The target is the S4 RNA-binding domain of YtzG, an uncharacterized RNA pseudouridine synthase from Bacillus subtilis.

Target sequence: MRLDKLLANSGYGSRKEVKAVVKAGAVMIDGKPAKDVKEHVDPDTQEVTVYGEPVDYREFIYLMM

Starting antibody Fv (chains numbered sequentially; H: marks heavy, L: light, and target residues have no prefix): VH: QVQLVQSGAEVKKPGASVKVSCKAFGYDVTRRVMHWVRQAPGQGLEWVGWITFYKGETNYAQKFQGRVTMTRDTSISTAYMELSRLRSDDTAVYYCARLNPIRAALDIWGQGTMVTVSS VL: DIQMTQSPSSVSASVGDRVTIACRASESIDIVLNWYQQRPGKAPQLLIYAADRLQSGVPSRFSGSGSGTDFTLTINSLQPEDFATYYCQQLWSSPATFGGGTKLEIK

In silico complex, binder last:
């Protein structure tokens, strides 16, 4: 799925704020900075962190965050 | 009620070490990151570093590399910061602060721990 | 390292005044800029995140603006409890850095 969709569905702010956080290099995919909000990730096989905190996509699906 | 409660004030001699604790209440620390920030008397805020609870991964400000060690114990929701080879200019209030990754900000702060280094 | 420069370092003002505090980053930090209030003898408290978003429970007389390198904190109609020191902080890149602070004193 797209990184920006994963982060938005996991409650990590608006699209503008998500872009800023990714540009900051604060979003890591398997320990490497994400390059673009449109980058594809597999949350089942790849570890995504924001400021060092792991994203739990399955816990956020129904929280409307 | 979400809060961070730190260990009490410490007085140390130059060359000693100090270990400050920060216990979290009212939220699950498992996936969270704790920052440490210090403030010398009459001075501004200075970032020390952070630790992740889930991996124990750390990132330290360069000036503290080799002297600071951050650890945590997830089972008691507690983060620790140890500073070694203390000198008088390490005299400061040391704060723990919770990262809110959604807001990209430090949203909850401990009450601070005064560490005084004097001979 | 990104240096954060605040101005003024101190300001004297009266209750009811409007106060503006500036923060400049040495390079662009987009909107990843926070403001903290610290009352004497107390821990800092988050006021503003993402340059212009109010933290929960913060009175609407506080506002933030800016992006890139230049940011401002504005307090409209200053109240007695607002006399404190204010710090900006970036979380754009490691290490996180704070401005030197602006002390707001009662006139």
């Amino acid at each position: 799925m797209r990184l920006d969709k994963l982060l938005a569905n996991s409650g990590y702010g608006s699209r503008k704020e998500v872009k800023a956080v990714v540009k900051a290099g604060a979003v890591m995919i398997d320990g490497k900075p994400a390059k673009d909000v449109k980058e594809h990730v597999d949350p089942d096989t790849q570890e995504v962190t924001v400021y060092g905190e792991p994203v739990d996509y399955r816990e956020f699906i129904y929280l409307m965050m | 009620q979400v809060q961070l409660v730190q260990s009490g004030a410490e007085v140390k001699k130059p060359g000693a070490s100090v270990k400050v604790s920060c216990k979290a209440f009212g939220y699950d620390v498992t996936r969270r990151v704790m920052h440490w920030v210090r403030q010398a008397p009459g001075q501004g805020l200075e970032w020390v570093g952070w630790i992740t609870f889930y991996k124990g991964e750390t990132n330290y400000a360069q000036k503290f590399q080799g002297r600071v060690t951050m650890t945590r114990d997830t089972s008691i929701s507690t983060a620790y910061m140890e500073l070694s080879r203390l000198r008088s200019d390490d005299t400061a209030v040391y704060y723990c602060a919770r990262l809110n990754p959604i807001r990209a900000a430090l949203d909850i702060w401990g009450q601070g721990t005064m560490v005084t280094v004097s001979s | 390292d990104i240096q954060m420069t605040q101005s003024p370092s101190s300001v004297s003002a009266s209750v009811g005044d409007r106060v503006t505090i500036a923060c400049r980053a040495s390079e662009s930090i987009d909107i990843v800029l926070n403001w903290y209030q610290q009352r004497p003898g107390k821990a800092p408290q988050l006021l503003i995140y993402a340059a212009d978003r109010l933290q929960s429970g913060v009175p609407s007389r506080f506002s933030g603006s800016g992006s890139g390198t230049d940011f401002t904190l504005t307090i409209n109609s200053l109240q007695p409890e607002d006399f404190a020191t204010y710090y900006c902080q970036q979380l754009w890149s490691s290490p996180a850095t704070f401005g030197g602070g602006t002390k707001l004193e009662i006139k």

All structures and outcomes described here were predicted by computation, and none was measured in an experiment.

## Variant 1: H:I102P

Introduced into the starting binder, H:I102P was a large setback for predicted binding. H:Ile102, in CDR-H3, had rested against target Gly11 and Tyr12, and with proline there the complex could no longer be placed reliably. The change put a second proline directly after H:Pro101, which may have restricted the loop more than this interface could tolerate. The starting sequence remained the working design.

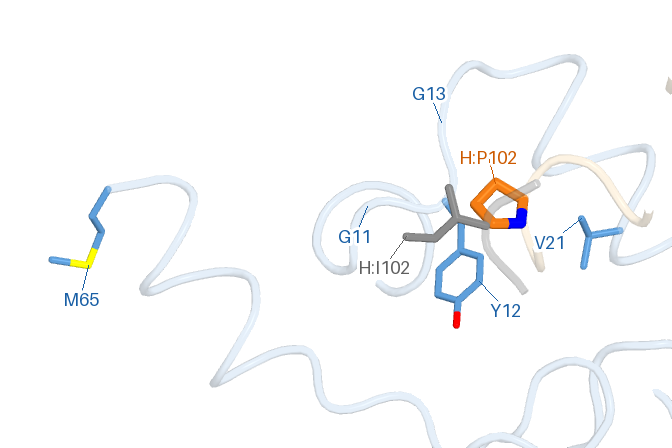
H:I102P near target Gly11 and Tyr12, with the old side chain in gray, the new one in orange and target residues in blue. Each close-up shows one of several predicted models, with close polar atoms joined by dashes; a bond that most other predictions lack is treated as absent in the text.

## Variant 2: L:W92R

Engineered into the working design, L:W92R greatly loosened modeled binding. The CDR-L3 tryptophan had covered Lys23 and Ala24 on a target helix, whereas the arginine variant had no dependable binding geometry. Trading a broad aromatic face for a flexible, positively charged side chain beside a lysine probably hurt both packing and electrostatics. Tryptophan stayed.

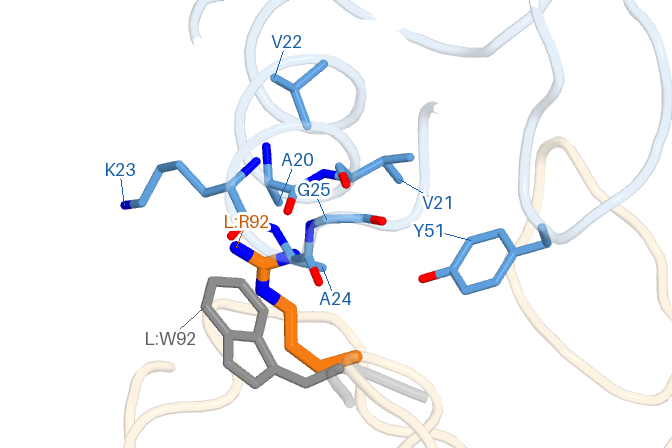
L:W92R overlaid on the earlier design's pose, with target Ala20, Lys23, Ala24 and Tyr51.

## Variant 3: L:I31A

The modeling suggested that L:I31A weakened binding severely compared with the working design. L:Ile31, in CDR-L1, had spanned target Lys16, Glu17 and Ala20 along the helix, and the alanine variant yielded no trustworthy pose. Even charged residues offer nonpolar stems to pack against, and a lone methyl group was presumably too short to cover them. The change was dropped.

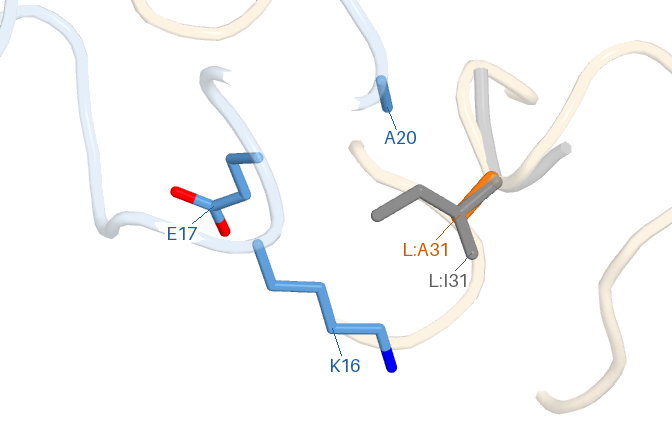
L:I31A overlaid on the earlier design's pose, beside target Lys16, Glu17 and Ala20.

## Variant 4: L:V32L

With L:V32L, predicted binding improved greatly over the working design. Valine at this CDR-L1 position had reached only target Ala20, while leucine packed against both Ala20 and Val21. Leucine is a carbon longer and branches farther from the backbone, which likely let it fill space over this hydrophobic part of the helix. The change was carried forward.

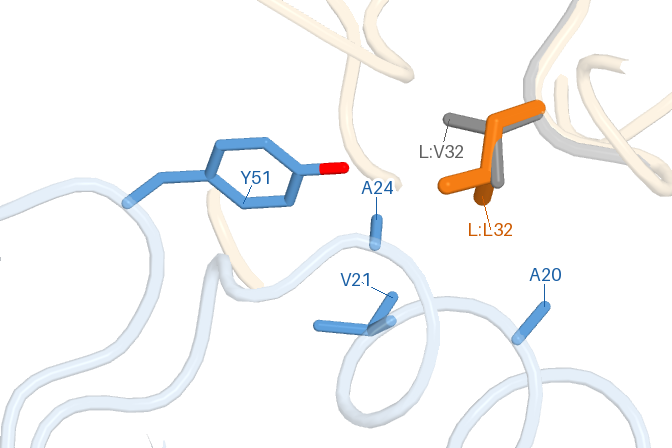
L:V32L with target Ala20, Val21, Ala24 and Tyr51.

## Variant 5: L:L91Y

L:L91Y was predicted to be highly detrimental relative to the working design. Both leucine and tyrosine at this CDR-L3 position packed against target Tyr51 and made a backbone hydrogen bond to it, so the contacts did not explain the loss. The larger, stiffer ring may simply have fitted poorly. Leucine was retained.

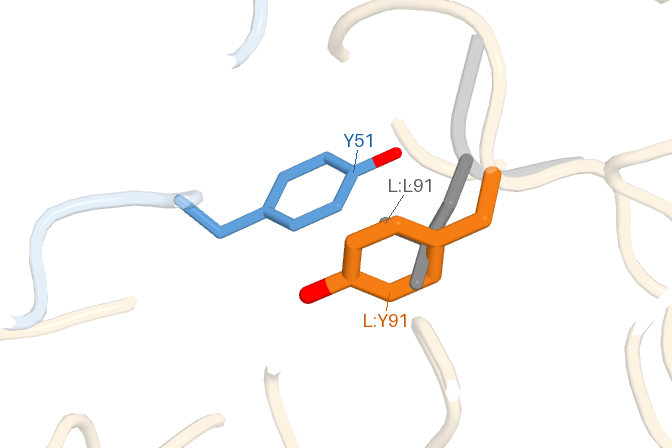
L:L91Y next to target Tyr51.

## Variant 6: H:P101S

Placed in CDR-H3, H:P101S was an improvement for computed binding. Proline had packed against target Tyr12, Val50 and Glu53. Serine kept those contacts and added hydrogen bonds to Tyr12 and Glu53, although H:Arg32 stopped packing against Glu53.

Proline cannot donate a hydrogen bond, so a small polar residue plausibly made a better partner for the target's hydroxyl and carboxylate groups. Extra backbone freedom may also have helped. H:P101S joined L:V32L in the working design.

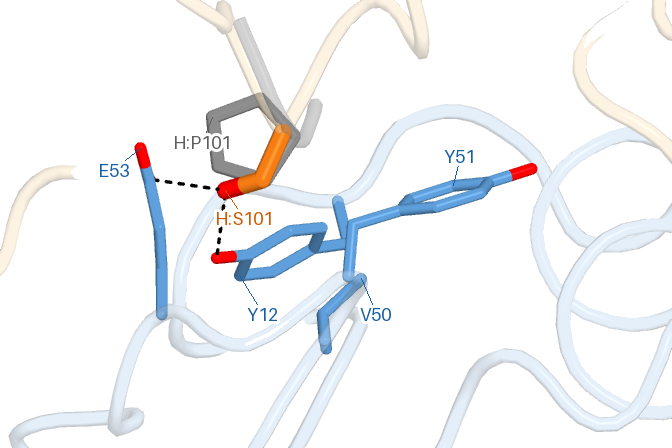
H:P101S among target Tyr12, Val50, Tyr51 and Glu53.

## Variant 7: L:A50H

Built into the working design, L:A50H left predicted binding about where it was. The CDR-L2 alanine had touched target Glu17, and histidine kept that contact while adding a hydrogen bond. Elsewhere, H:Ser101 lost its packing against target Tyr12. A new hydrogen bond often only repays the cost of stripping water from its partners, which may have been the case here. The change was not kept.

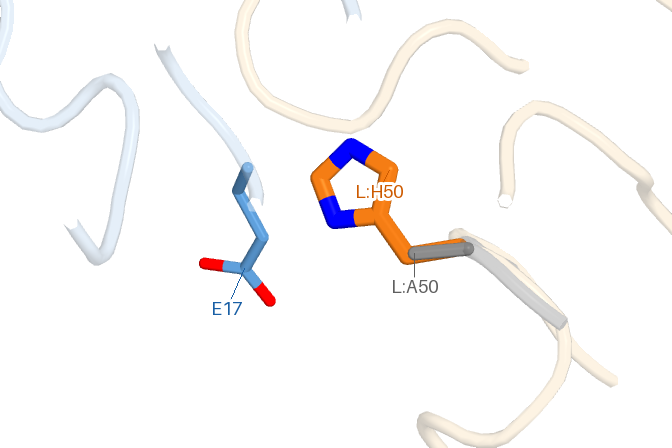
L:A50H beside target Glu17.

## Variant 8: H:I102P

The modeled complex suggested that H:I102P, made this time in the updated working design, did not appreciably change binding. Proline held the contact with target Tyr12 but gave up isoleucine's contact with Gly11, and H:Arg31 came close to the like-charged target Arg58.

The same change had been very damaging in variant 1, so its cost depended on the background. Serine at H:101 meant there were no longer consecutive prolines, and L:Leu32 may have anchored the complex better, but no variant separated these explanations. Isoleucine remained in place.

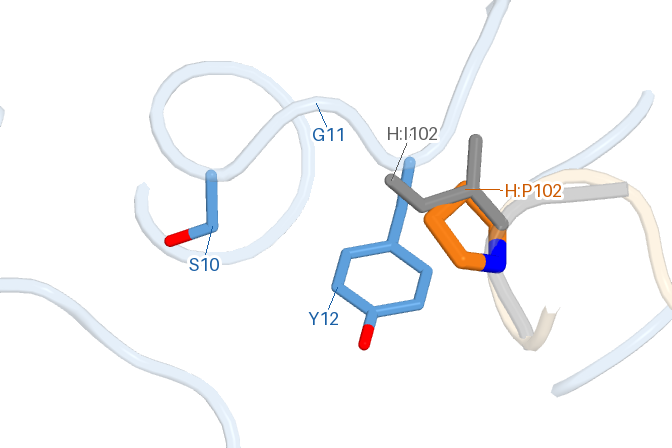
H:I102P with target Ser10, Gly11 and Tyr12.

## Variant 9: H:T52S

With H:T52S, computed binding held steady against the working design. The CDR-H2 threonine had sat against target Gly52, which serine only grazed, and H:Ser101 again lost its packing against target Tyr12. Threonine's extra methyl group apparently contributed little, but removing it offered no advantage, and the working design was unchanged.

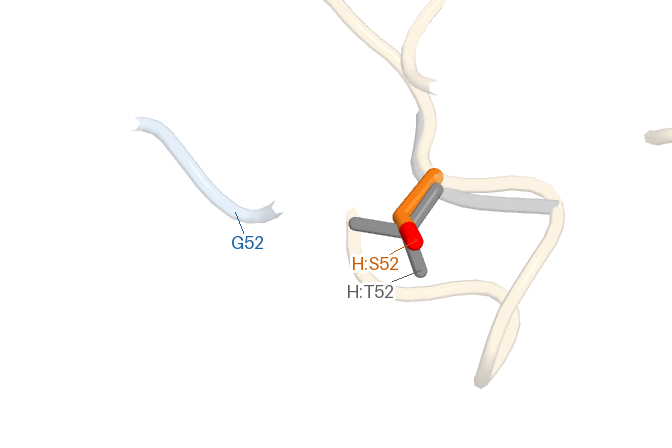
H:T52S near target Gly52.

## Variant 10: L:L32V

L:L32V was predicted to be detrimental to binding relative to the working design. Going back to valine replaced leucine's packing against target Ala20 and Val21 with glancing contacts to Ala20 and Tyr51. L:Ala50 also lost its contact with target Glu17. Together with variant 4, this supported the idea that the position needed enough reach to meet Val21. Leucine stayed.

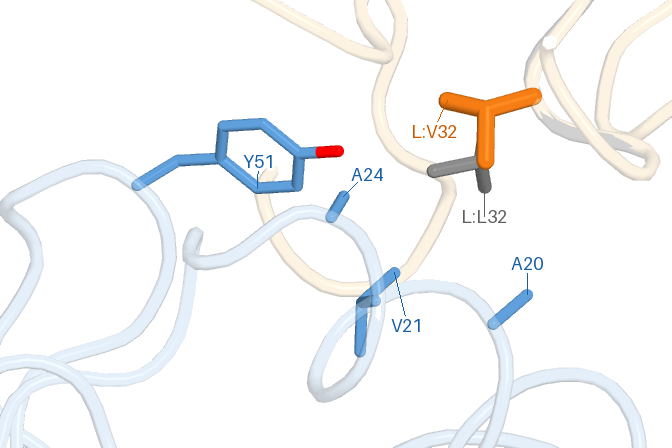
L:L32V alongside target Ala20, Val21, Ala24 and Tyr51.

## Variant 11: H:T58I

Introduced into CDR-H2, H:T58I was a neutral change for predicted binding. Neither threonine nor isoleucine made a consistent contact with the target, so the added hydrophobic surface probably had nothing to cover. The backbone hydrogen bond from H:Val33 to target Glu53 disappeared without an evident penalty. The change was left out.

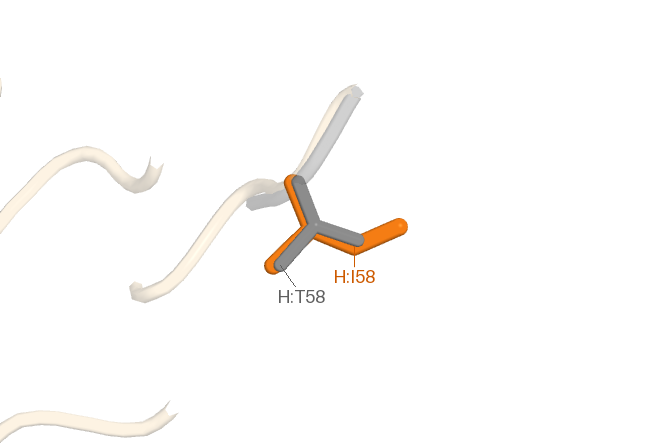
H:T58I, with no target residue close enough to be drawn.

## Variant 12: H:I102H

Engineered into the working design, H:I102H tightened modeled binding. Histidine preserved isoleucine's packing against target Gly11 and Tyr12 and added a hydrogen bond to the backbone of Ser10. Its CDR-H3 neighbor H:Ser101 gave up both its hydrogen bond and its packing with Tyr12.

Backbone groups where a helix gives way to a loop are often available for hydrogen bonding. The imidazole ring seems to have suited that spot by combining a flat packing surface with a polar edge. The change was carried forward.

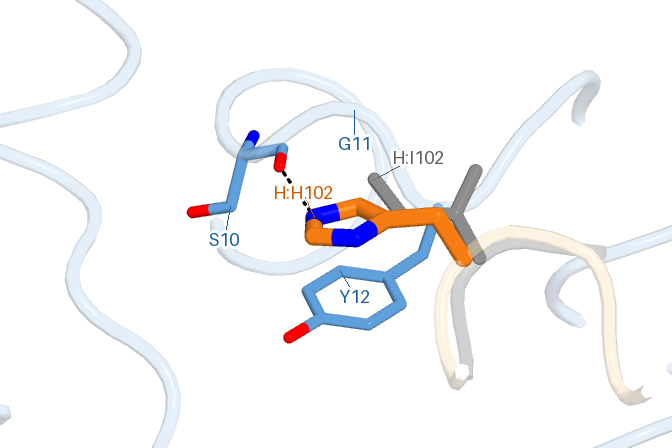
H:I102H against target Ser10, Gly11 and Tyr12.

## Variant 13: H:H102W

The modeled complex indicated that H:H102W loosened binding compared with the working design. Tryptophan still lay against target Gly11 and Tyr12 but lacked the hydrogen bond to the Ser10 backbone. H:Ser101 regained its hydrogen bond to Tyr12, which was evidently not enough to compensate. Histidine's advantage therefore probably came from its size and well-placed polar group more than from aromatic character, and it was retained.

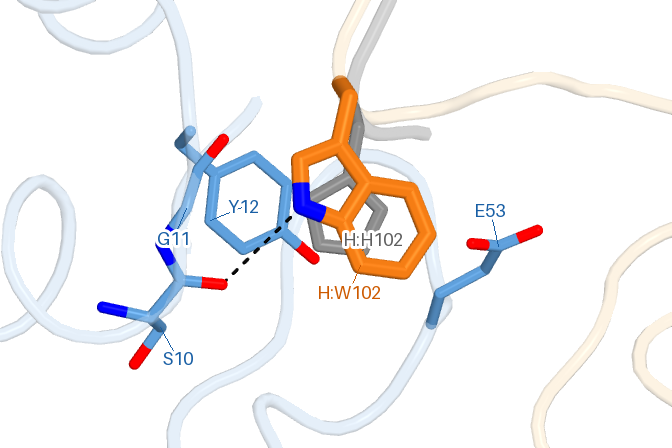
H:H102W with target Ser10, Gly11, Tyr12 and Glu53.

## Variant 14: H:Y54V

After H:Y54V, predicted binding stayed roughly level with the working design. This CDR-H2 tyrosine had touched target Glu47 and Pro54 in the starting complex, but by this stage it packed only against Pro54. Valine made that contact too, suggesting that a modest nonpolar surface was sufficient. The working design kept its tyrosine.

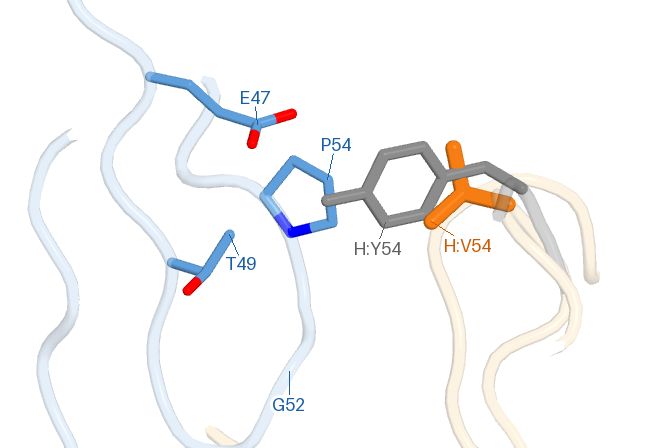
H:Y54V near target Glu47, Thr49, Gly52 and Pro54.

## Variant 15: H:L99I

H:L99I was expected to be neutral for binding relative to the working design. Leucine and isoleucine at this CDR-H3 position both packed against target Tyr51 and Glu53, and H:Arg32 recovered its packing against Glu53. The site appeared to tolerate a shifted branch point when volume and aliphatic character were preserved. The change was not adopted.

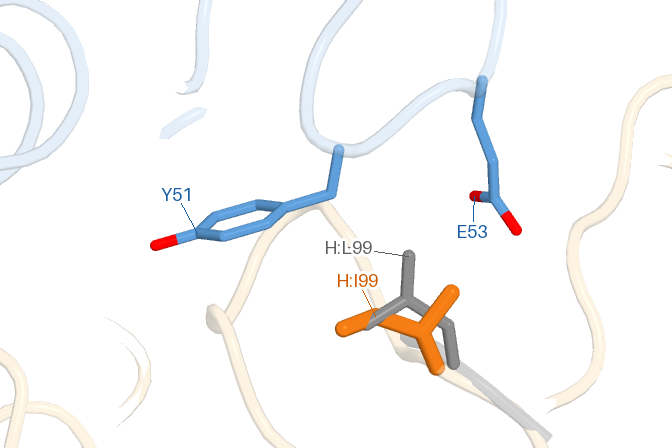
H:L99I beside target Tyr51 and Glu53.

## Variant 16: H:L99H

Introduced at the same position, H:L99H was a major setback for computed binding. Histidine maintained leucine's contact with target Tyr51 but lost the one with Glu53. That alone seems a small difference for so large a drop. A flat, polar ring may have been a poor match for a space that either branched aliphatic residue could fill. Leucine remained.

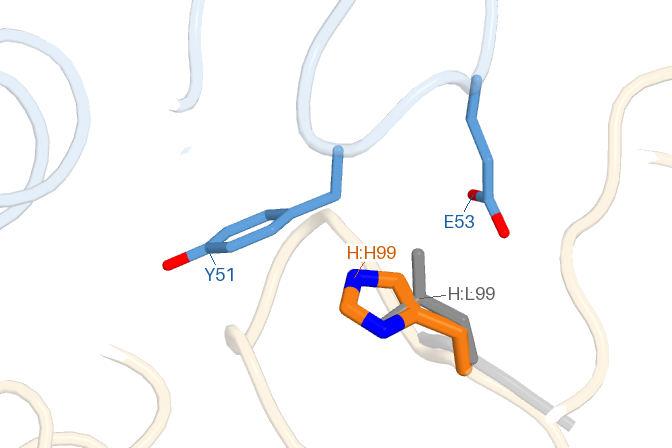
H:L99H with target Tyr51 and Glu53.

## Variant 17: H:V33Y

Built into the working design, H:V33Y weakened predicted binding. The CDR-H1 valine had packed against target Gly52 and Glu53, with a backbone hydrogen bond to Glu53. Tyrosine instead packed against Tyr51 and Gly52 and hydrogen-bonded to the Tyr51 backbone.

The effects spread across both chains. H:Arg32 and L:Arg53 gained packing against target Glu53 and Glu17, respectively. However, H:Lys55 lost its salt bridge to Glu47, H:Leu99 its contact with Glu53, and L:Leu91 its packing against Tyr51. The bulky ring likely made its own contacts at the expense of the surrounding fit, and the change was dropped.

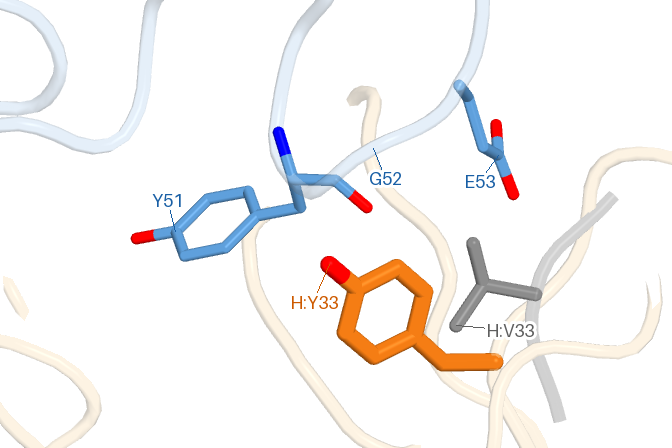
H:V33Y alongside target Tyr51, Gly52 and Glu53.

## Variant 18: H:L99Y

The modeling suggested that H:L99Y sharply loosened binding versus the working design. Leucine had fitted against target Tyr51 and Glu53, but the tyrosine variant gave no reliable arrangement of the complex. With isoleucine tolerated and both histidine and tyrosine strongly disfavored, the simplest inference was that this site had little tolerance for rigid rings bearing polar groups. Leucine was kept.

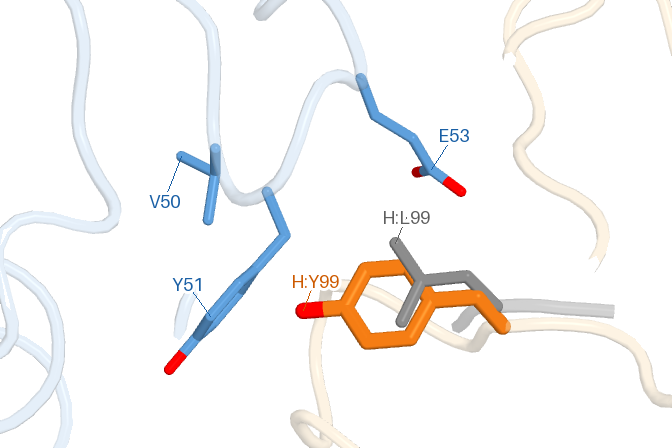
H:L99Y near target Val50, Tyr51 and Glu53.

## The final design and what the target wants

The best design overall was variant 12, which carried L:V32L, H:P101S and H:I102H. Its predicted binding was far better than that of the starting design, and its interface was modeled with confidence.

Final sequence: VH: QVQLVQSGAEVKKPGASVKVSCKAFGYDVTRRVMHWVRQAPGQGLEWVGWITFYKGETNYAQKFQGRVTMTRDTSISTAYMELSRLRSDDTAVYYCARLNSHRAALDIWGQGTMVTVSS VL: DIQMTQSPSSVSASVGDRVTIACRASESIDILLNWYQQRPGKAPQLLIYAADRLQSGVPSRFSGSGSGTDFTLTINSLQPEDFATYYCQQLWSSPATFGGGTKLEIK

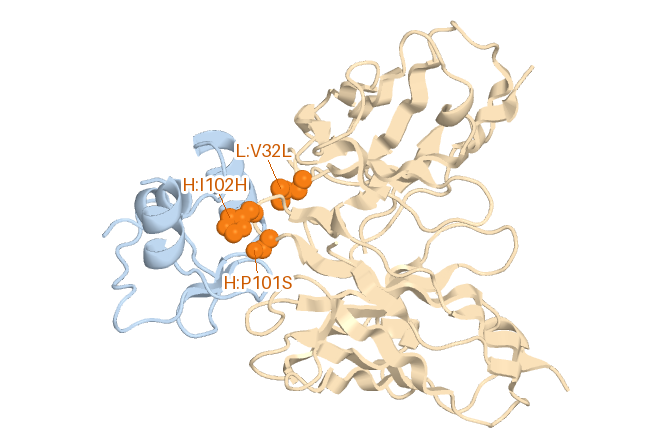
The whole final complex, with the target in pale blue, the binder in pale orange and the side chains that differ from the start as orange spheres.

Along the target helix from Lys16 to Ala24, the predictions favored substantial nonpolar side chains from the light chain: L:Ile31 across Lys16, Glu17 and Ala20, L:Leu32 reaching Val21, and L:Trp92 over Lys23 and Ala24. Around the target loop from Tyr51 to Glu53, they favored branched aliphatic residues, namely H:Val33, L:Leu91 and leucine or isoleucine at H:99.

Polar residues were favored in CDR-H3 where they combined packing with a hydrogen bond, as H:Ser101 did with target Glu53 and H:His102 with the Ser10 backbone. Salt bridges from H:Arg32, H:Lys55 and L:Arg53 to target Glu53, Glu47 and Glu17, respectively, were also present, though no variant changed those residues. The substitutions tried at H:52, H:54, H:58 and L:50 made little difference.

The predictions argued against shortening L:31 or L:32, placing arginine at L:92, and putting tyrosine at H:33, H:99 or L:91, or histidine at H:99. At H:102 they preferred histidine to the bulkier tryptophan, and tolerated proline only in the background that already held L:Leu32 and H:Ser101.